Reading an antibody interface on the dioxygenase LpxO

A loop aspartate, gripped through both its charge and its backbone, stands out at this site on LpxO, an Fe(2+)/alpha-ketoglutarate-dependent dioxygenase from Gammaproteobacteria. Every structure and outcome here is computed, and none rests on a binding measurement.

Target: MFATLPDGSRLPRHRDPYAGSLRFHLGLATPNDDRCFIEVDGQRYSWRDGEGVLFDETYIHYAENTSGENRLILFCDIERPMRYRWAQKS

Starting antibody Fv: VH: QVQLVESGGGLVKPGGSLRLSCVSSGFSISYQYMSWVRQAPGGGLEWVANILGPGGLDYYVDSVKGRFTSSRDNTKNSLFLQLNSLRAEDTGIYYCTRVSGGTMNWGQGTLVTVSS VL: DVVLTQSPLSLPVILGQPASISCRSSQSVVFGNEFTYLNWFQQRPGQSPRRLIYKASKRDSGVPERFSGSGSGTDFTLEISRVEAEDVGIYYCMQSILFRYTFGQGTKVEIK

A model of the two together, with the target as the first chain:
Amino acid sequence: MFATLPDGSRLPRHRDPYAGSLRFHLGLATPNDDRCFIEVDGQRYSWRDGEGVLFDETYIHYAENTSGENRLILFCDIERPMRYRWAQKS
Amino acid sequence: QVQLVESGGGLVKPGGSLRLSCVSSGFSISYQYMSWVRQAPGGGLEWVANILGPGGLDYYVDSVKGRFTSSRDNTKNSLFLQLNSLRAEDTGIYYCTRVSGGTMNWGQGTLVTVSS
Amino acid sequence: DVVLTQSPLSLPVILGQPASISCRSSQSVVFGNEFTYLNWFQQRPGQSPRRLIYKASKRDSGVPERFSGSGSGTDFTLEISRVEAEDVGIYYCMQSILFRYTFGQGTKVEIK
Repeated sequence: MFATLPDGSRLPRHRDPYAGSLRFHLGLATPNDDRCFIEVDGQRYSWRDGEGVLFDETYIHYAENTSGENRLILFCDIERPMRYRWAQKS
Repeated sequence: QVQLVESGGGLVKPGGSLRLSCVSSGFSISYQYMSWVRQAPGGGLEWVANILGPGGLDYYVDSVKGRFTSSRDNTKNSLFLQLNSLRAEDTGIYYCTRVSGGTMNWGQGTLVTVSS
Repeated sequence: DVVLTQSPLSLPVILGQPASISCRSSQSVVFGNEFTYLNWFQQRPGQSPRRLIYKASKRDSGVPERFSGSGSGTDFTLEISRVEAEDVGIYYCMQSILFRYTFGQGTKVEIK
């Protein structure tokens, strides 16, 4: 899925209750600028073109973009590695 | 310093197989958007595969779908491209590439020759 | 798919003079009316390609300011403000919209 974070946007502090997956972001067209970022559990990441990040949305997170440019990412949810998923491949 | 080093090219007959390697240094390949690009003997460039990250988010040019498969080994910081059922038109120099922000890196390339 | 047509295919140039290469796309390379996926690459003799321009007009890291890109929609231009000897090589435009990437035919730049 594609998501745009416009210049001047802020996503408020939030957490997602679903613990079955992790969130993957891939920078497609980003400002490449530290003023456009996500913070997850106190750790900040600023998107860069061609860089992926995997994070856990069940922690408190928020995002801001004050860079002057819009940000485009590809995102998807990746199922958490589970022991019995491994065991099911008999 | 960022480096990409391809290897594994060679001379094979049509229908043969090769496994190309791209050993990376100066960055972690984990979750990096990486690509394979090939250059035909006449100079034309073709984007062969886009390797977007974990979870099988790989894209291939139609002419190689089902024949070429990419994989990663994060412990060796290496990207691989398995080339199966090779054809004469697959002949070329194969480069791995990486984009990070406003920078794009290329390896030196590895030559694949498919000939009887 | 998106076809890129470069013009000219062969470009003799004079050192110290400007040079210009055109790239025309069969379809818009703008995603969501905002994100332009047009790139320019240079390949010097005997070297790997390198990216010069991305997003139509942004220079890659370490690319000299004499290279500039412009254009929108389907018509794009690469300009070299003052040609230097090391600018000899083949130049390609490339579109990268939606992961189905295509290159132009290339423009061979040679010193007269």

H: and L: mark heavy- and light-chain residues, numbered sequentially along each chain; unprefixed residues belong to the target. The aspartate, D49, pairs with L:K55 and hydrogen-bonds to the H:G101 backbone. Nearby strands offer hydrophobic side chains, including F24, L26, L28 and L72. Each variant is built on and compared with the incumbent, the best design so far.

1. Problem: H:Y33 in CDR-H1 packs and hydrogen-bonds against G50, while H:G102 in CDR-H3 grazes N32. What do H:Y33F and H:G102N do? Solution: The variant scores above the start and becomes the incumbent. H:F33 keeps the G50 contacts and adds L26, which plausibly suits a ring without a hydroxyl; H:N102 only brushes N32. Neither edit can be credited alone.

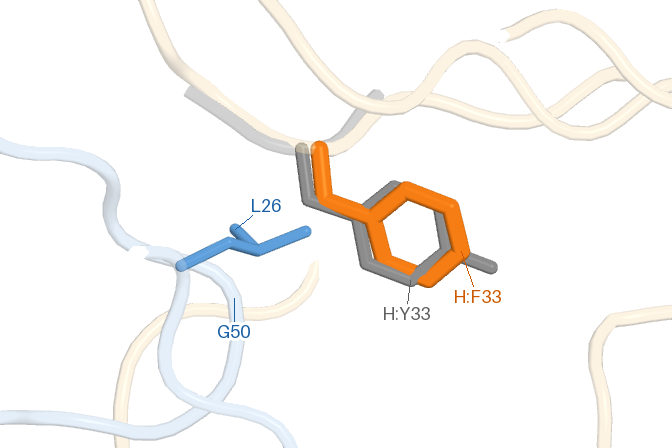
H:Y33F beside L26 and G50, with the old side chain gray, the new one orange and target residues blue. In every panel, a dashed line is a polar contact in that particular model; the text counts only contacts that most of the models share.

2. Problem: H:P54 in CDR-H2 rests on F24 and I78, and framework residue L:Y54 skims N32 and D49. How do H:P54S and L:Y54H fare? Solution: The modelled interface improves, and both carry forward. Serine retains only F24, and histidine remains peripheral. H:N102 now hydrogen-bonds to N32, so the benefit may be indirect.

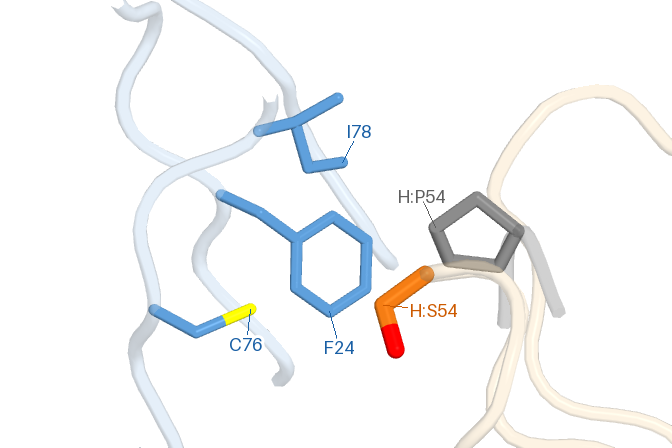
H:P54S with F24, C76 and I78.

3. Problem: In CDR-H1, H:Y31 lies against F24 and L54, and both it and H:Q32 hydrogen-bond to the G52 backbone. What follows from H:Y31G and H:Q32N? Solution: A large predicted loss, with no reliable docked arrangement. Removing the ring and shortening the amide probably weaken the hold on this strand.

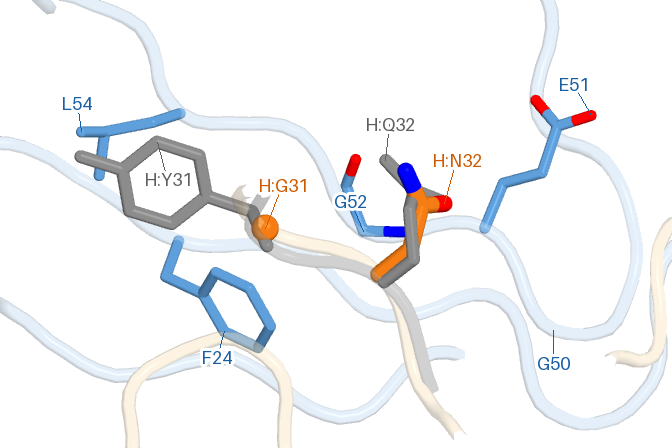
H:Y31G and H:Q32N overlaid on the earlier pose, near F24, G52 and L54.

4. Problem: L:G32 in CDR-L1 makes no consistent target contact. What happens with L:G32L? Solution: It scores far below the incumbent. Leucine scarcely reaches T4 and L72, while the H:Q32 bond to G52 and L:Y37 packing on L28 disappear. The loop may need glycine's flexibility or small size.

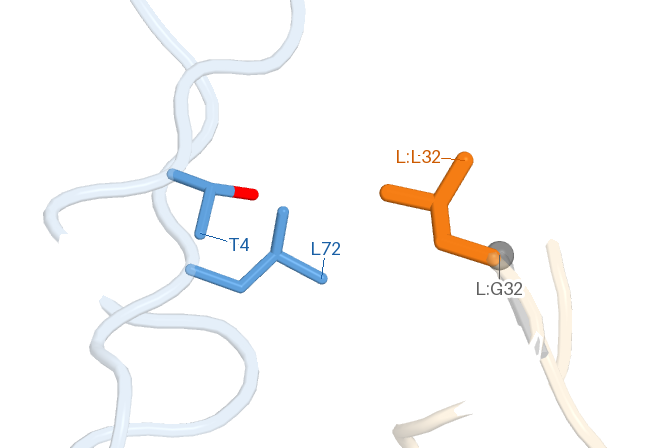
L:G32L with T4 and L72.

5. Problem: H:L52 in CDR-H2 contacts L26, and L:F31 in CDR-L1 covers F2 and L72. What comes of H:L52Y with L:F31H? Solution: The pair is predicted to be severely damaging, and the antibody's placement becomes uncertain. Both edits bring polar groups to hydrophobic contacts, a possible cause.

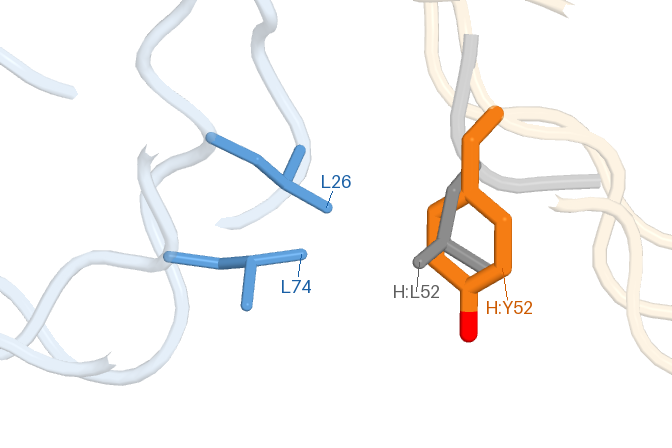
H:L52Y overlaid on the earlier pose, near L26 and L74.

6. Problem: L:E34 in CDR-L1 hydrogen-bonds to N70, and L:F99 in CDR-L3 sits on L28. What about L:E34K and L:F99W? Solution: The modelled interface deteriorates sharply, leaving no trustworthy pose. Charge reversal, crowding by the larger ring, or both could be responsible.

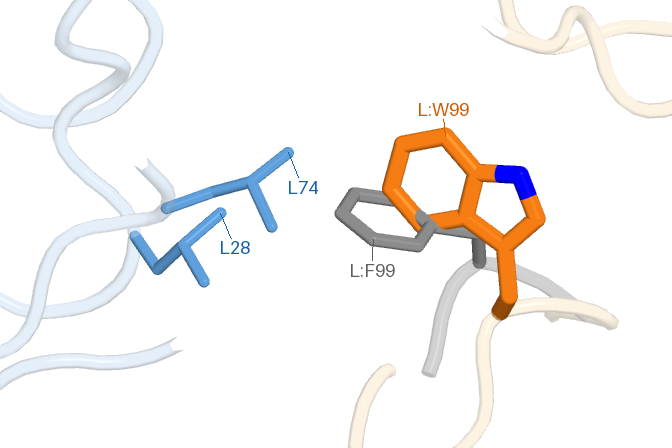
L:F99W overlaid on the earlier pose, near L28 and L74.

7. Problem: L:Y37 in CDR-L1 packs against L28 and A29, while L:H54 lightly touches N32 and D49. How do L:Y37G and L:H54W compare? Solution: They score far below the incumbent, without a dependable pose. Glycine presumably leaves a hydrophobic patch uncovered, though the bulky tryptophan may also interfere.

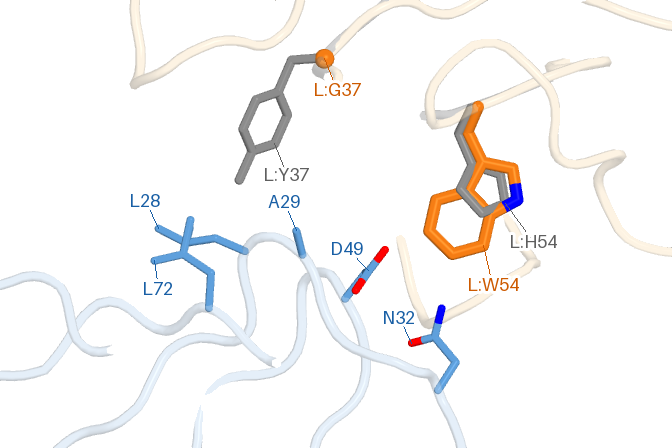
L:Y37G and L:H54W overlaid on the earlier pose, near L28, A29, N32 and D49.

8. Problem: With L:Y37 resting on L28 and A29, what does L:Y37F do alone? Solution: It brings a large predicted gain and becomes the incumbent. Phenylalanine keeps both contacts and also reaches L72. Only the hydroxyl has gone, suggesting that this nonpolar patch favors a ring with no polar group to bury.

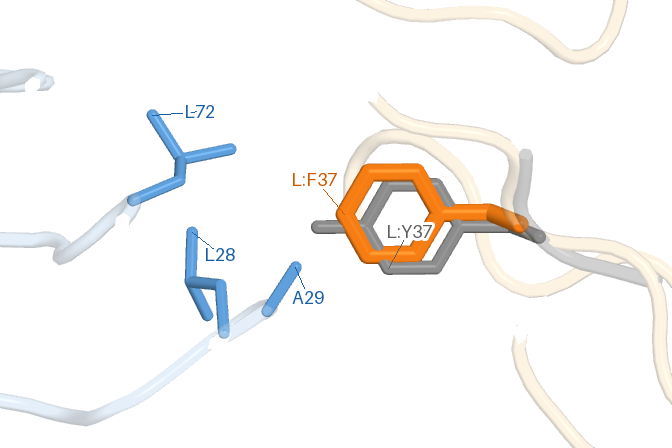
L:Y37F with L28, A29 and L72.

9. Problem: H:G101 bonds backbone to backbone with D49, and H:N102 hydrogen-bonds to N32. What results from H:G101I and H:N102G? Solution: The variant is predicted to bind much more weakly, and its position is unresolved. A branched side chain may strain CDR-H3 just as the neighboring amide contact is removed.

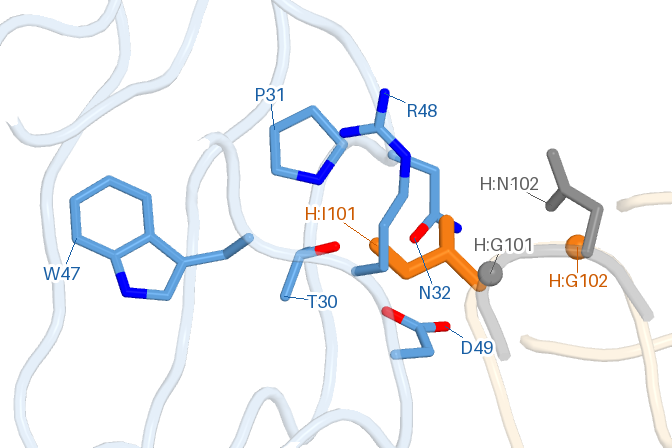
H:G101I and H:N102G overlaid on the earlier pose, near N32, R48 and D49.

10. Problem: H:S54 touches F24, and H:N102 packs and hydrogen-bonds against N32. What changes with H:S54A and H:N102H? Solution: The variant scores about level, so the incumbent stays. Alanine still meets F24, and histidine packs against N32 without bonding to it. That hydrogen bond seems dispensable here.

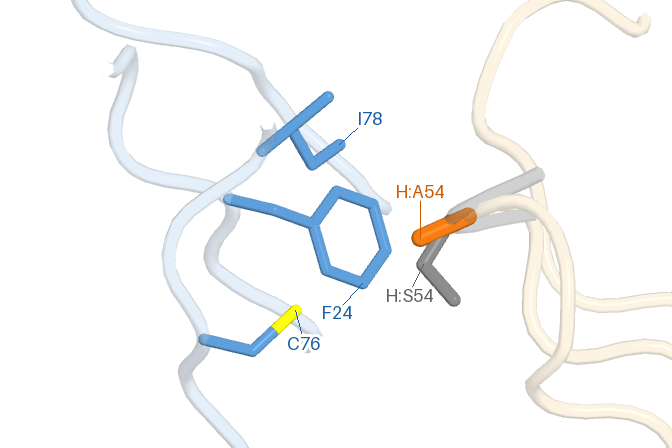
H:S54A with F24, C76 and I78.

11. Problem: H:L52 now spans L26 and L74, and H:G101 holds the D49 backbone. How do H:L52V and H:G101Y perform? Solution: The outcome is a predicted loss. Valine trades both leucines for F24. Tyrosine preserves the backbone bond and meets N32 and R48, but H:N102 loses N32 and H:V99 loses D49. The new packing apparently fails to repay what is displaced.

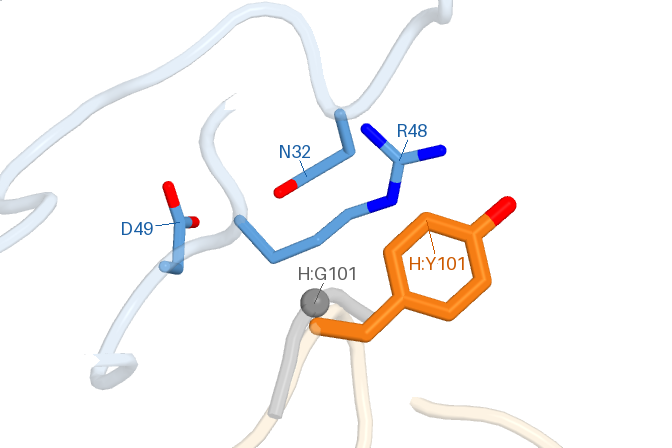
H:G101Y with N32, R48 and D49.

12. Problem: H:S54 contacts F24, while L:E34 packs and hydrogen-bonds against N70. What is the effect of H:S54P and L:E34T? Solution: They are predicted to be tolerated, without displacing the incumbent. Proline regains I78, and threonine maintains the N70 bond, which evidently needs no negative charge. Restoring proline at no apparent cost also cautions against crediting serine for variant 2.

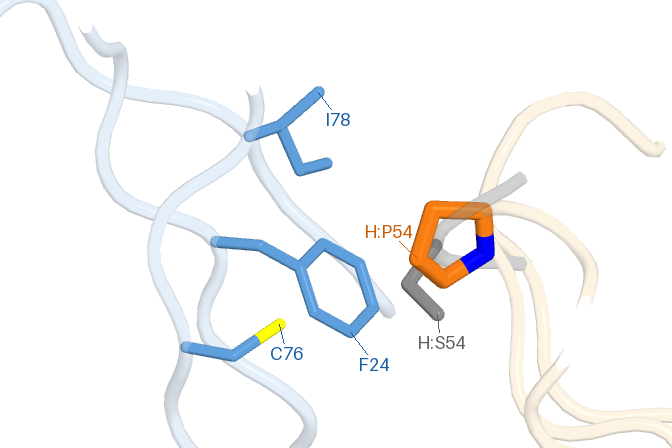
H:S54P with F24, C76 and I78.

13. Problem: In CDR-L3, L:L98 meets F2, and L:F99 lies across L26, L28 and L74. What do L:L98I and L:F99Y yield? Solution: The modelled interface deteriorates. Neither new residue keeps a stable target contact. A hydroxyl probably fits poorly among three leucines, although isoleucine's different branching may contribute.

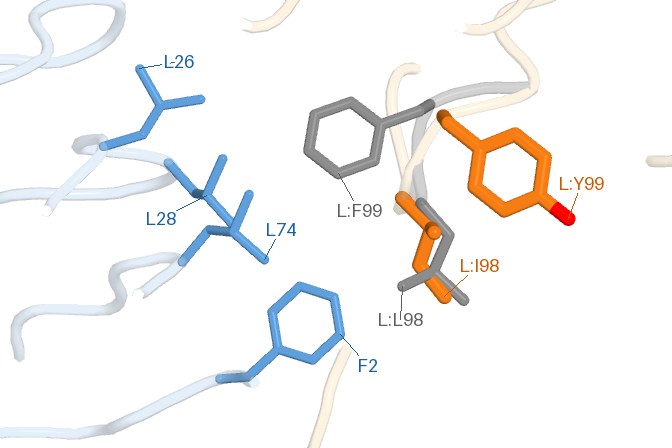
L:F99Y and L:L98I with F2, L26, L28 and L74.

14. Problem: H:S54 touches only F24. Does H:S54N make a difference? Solution: The prediction is essentially unchanged, and serine stays. Asparagine adds C76, while H:F33 loses its packing on G50. An extra contact need not mean a better design.

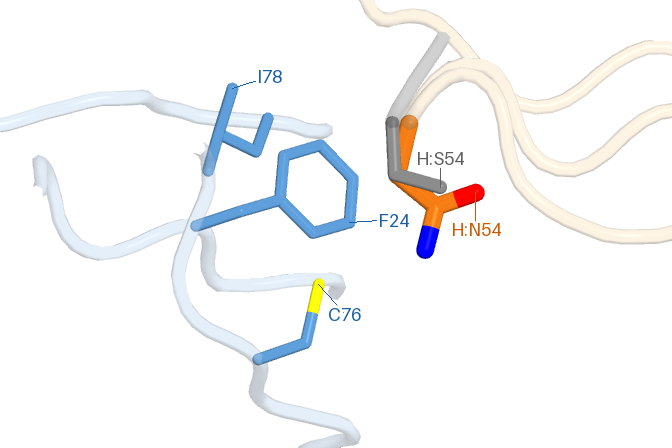
H:S54N with F24, C76 and I78.

15. Problem: H:G101 meets D49 through its backbone. How does H:G101R fare? Solution: This single edit scores far below the incumbent and yields no credible pose. Although arginine could in principle pair with an aspartate, its bulk or the nearby positive R48 may prevent a fit.

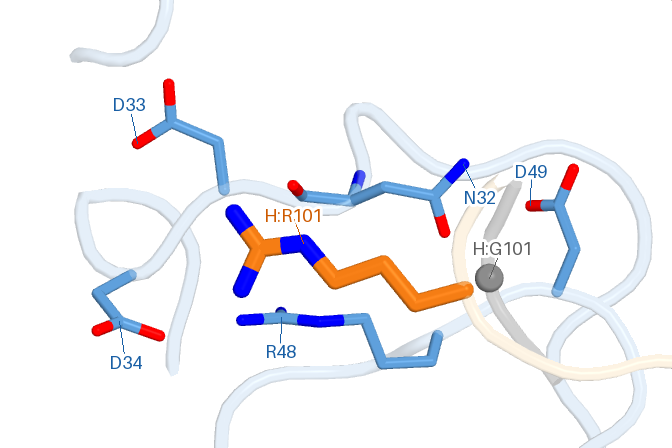
H:G101R overlaid on the earlier pose, near N32, R48 and D49.

16. Problem: At that same D49-bonded glycine, what does the uncharged H:G101M do? Solution: It is predicted to be strongly damaging. Methionine leans on R48, and the D49 backbone bond vanishes. Charge therefore cannot be the whole explanation at this position; glycine probably lets the loop approach closely in a shape other residues disturb.

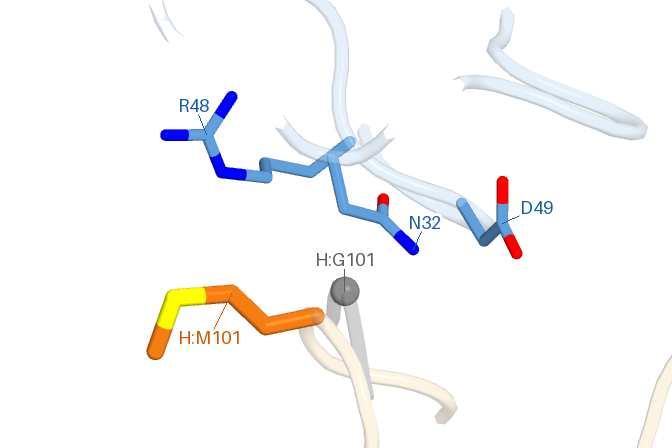
H:G101M with N32, R48 and D49.

17. Problem: L:F31 covers F2 and L72, and L:K58 in CDR-L2 forms a salt bridge with E69. What happens with L:F31M and L:K58R? Solution: The variant scores on a par with the incumbent, which remains. Methionine keeps F2 but not L72, and arginine preserves the bridge. Retaining hydrophobicity and positive charge, respectively, appears sufficient.

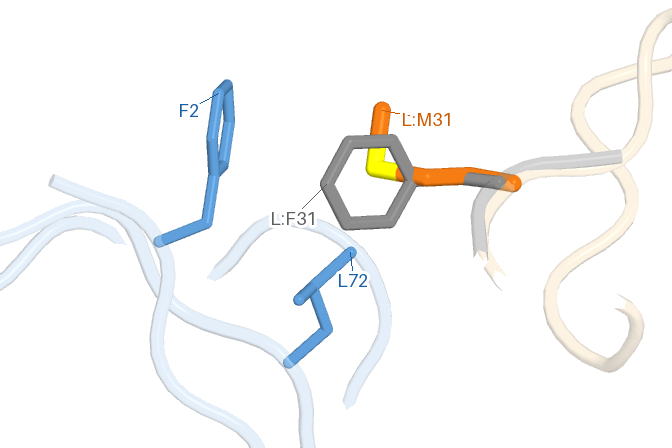
L:F31M with F2 and L72.

18. Problem: H:F33 packs against L26 and G50, and H:S54 against F24. What follows from H:F33L and H:S54L? Solution: There is no clear predicted change, and neither is kept. H:L33 gives up its packing but bonds to the G50 backbone, while H:L54 reaches F24 and I78. These shifts may offset each other.

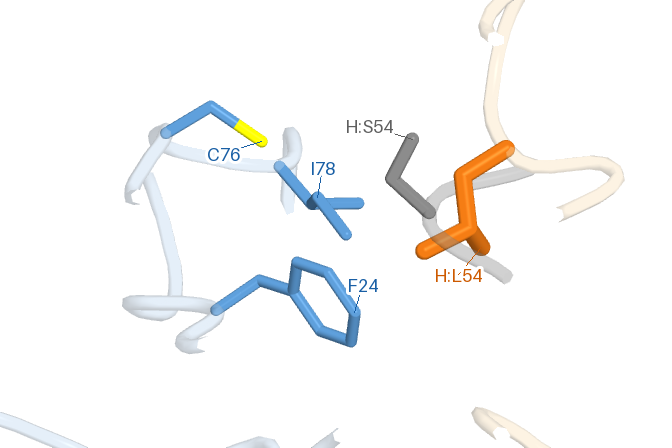
H:S54L with F24, C76 and I78.

The best design is variant 8, which carries H:Y33F, H:P54S, H:G102N, L:Y37F and L:Y54H. It scores far above the start, and its modelled interface is confident.

Final sequences: VH: QVQLVESGGGLVKPGGSLRLSCVSSGFSISYQFMSWVRQAPGGGLEWVANILGSGGLDYYVDSVKGRFTSSRDNTKNSLFLQLNSLRAEDTGIYYCTRVSGNTMNWGQGTLVTVSS VL: DVVLTQSPLSLPVILGQPASISCRSSQSVVFGNEFTFLNWFQQRPGQSPRRLIHKASKRDSGVPERFSGSGSGTDFTLEISRVEAEDVGIYYCMQSILFRYTFGQGTKVEIK

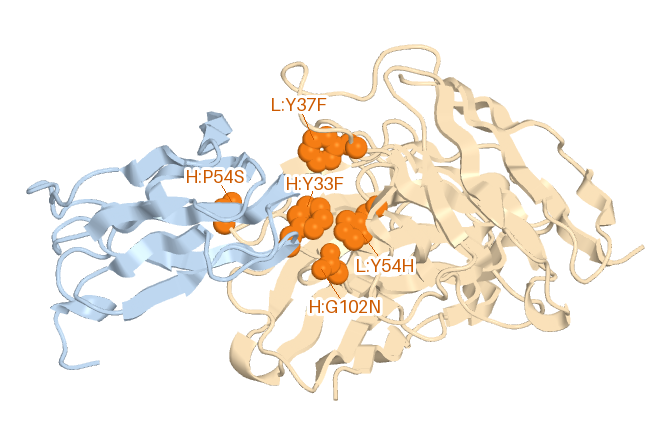
The final complex, with the target pale blue, the binder pale orange and side chains that differ from the start as orange spheres.

What does this target want from a binder? The predictions favor nonpolar side chains over its hydrophobic strands. The clearest case is phenylalanine at L:37, against L28, A29 and L72. Around it, L:F35, L:F99, L:L98, H:L52, H:F33 and H:Y31 extend the packing, and L:31 accepts phenylalanine or methionine. Support for these comes from modelled contacts and paired edits, so their individual worth is less certain.

At the polar rim, the favored designs keep a small, flexible H:G101 against the D49 backbone, L:K55 paired with D49, a positive residue at L:58 facing E69, and a hydrogen-bonding side chain at L:34 for N70. H:54 is permissive, accepting serine, alanine, proline, asparagine or leucine in the combinations tried. The predictions argue against bulky replacements for H:G101 or L:G32, against stripping rings from the interface down to glycine, and against adding polar groups where the binder meets the target's leucines.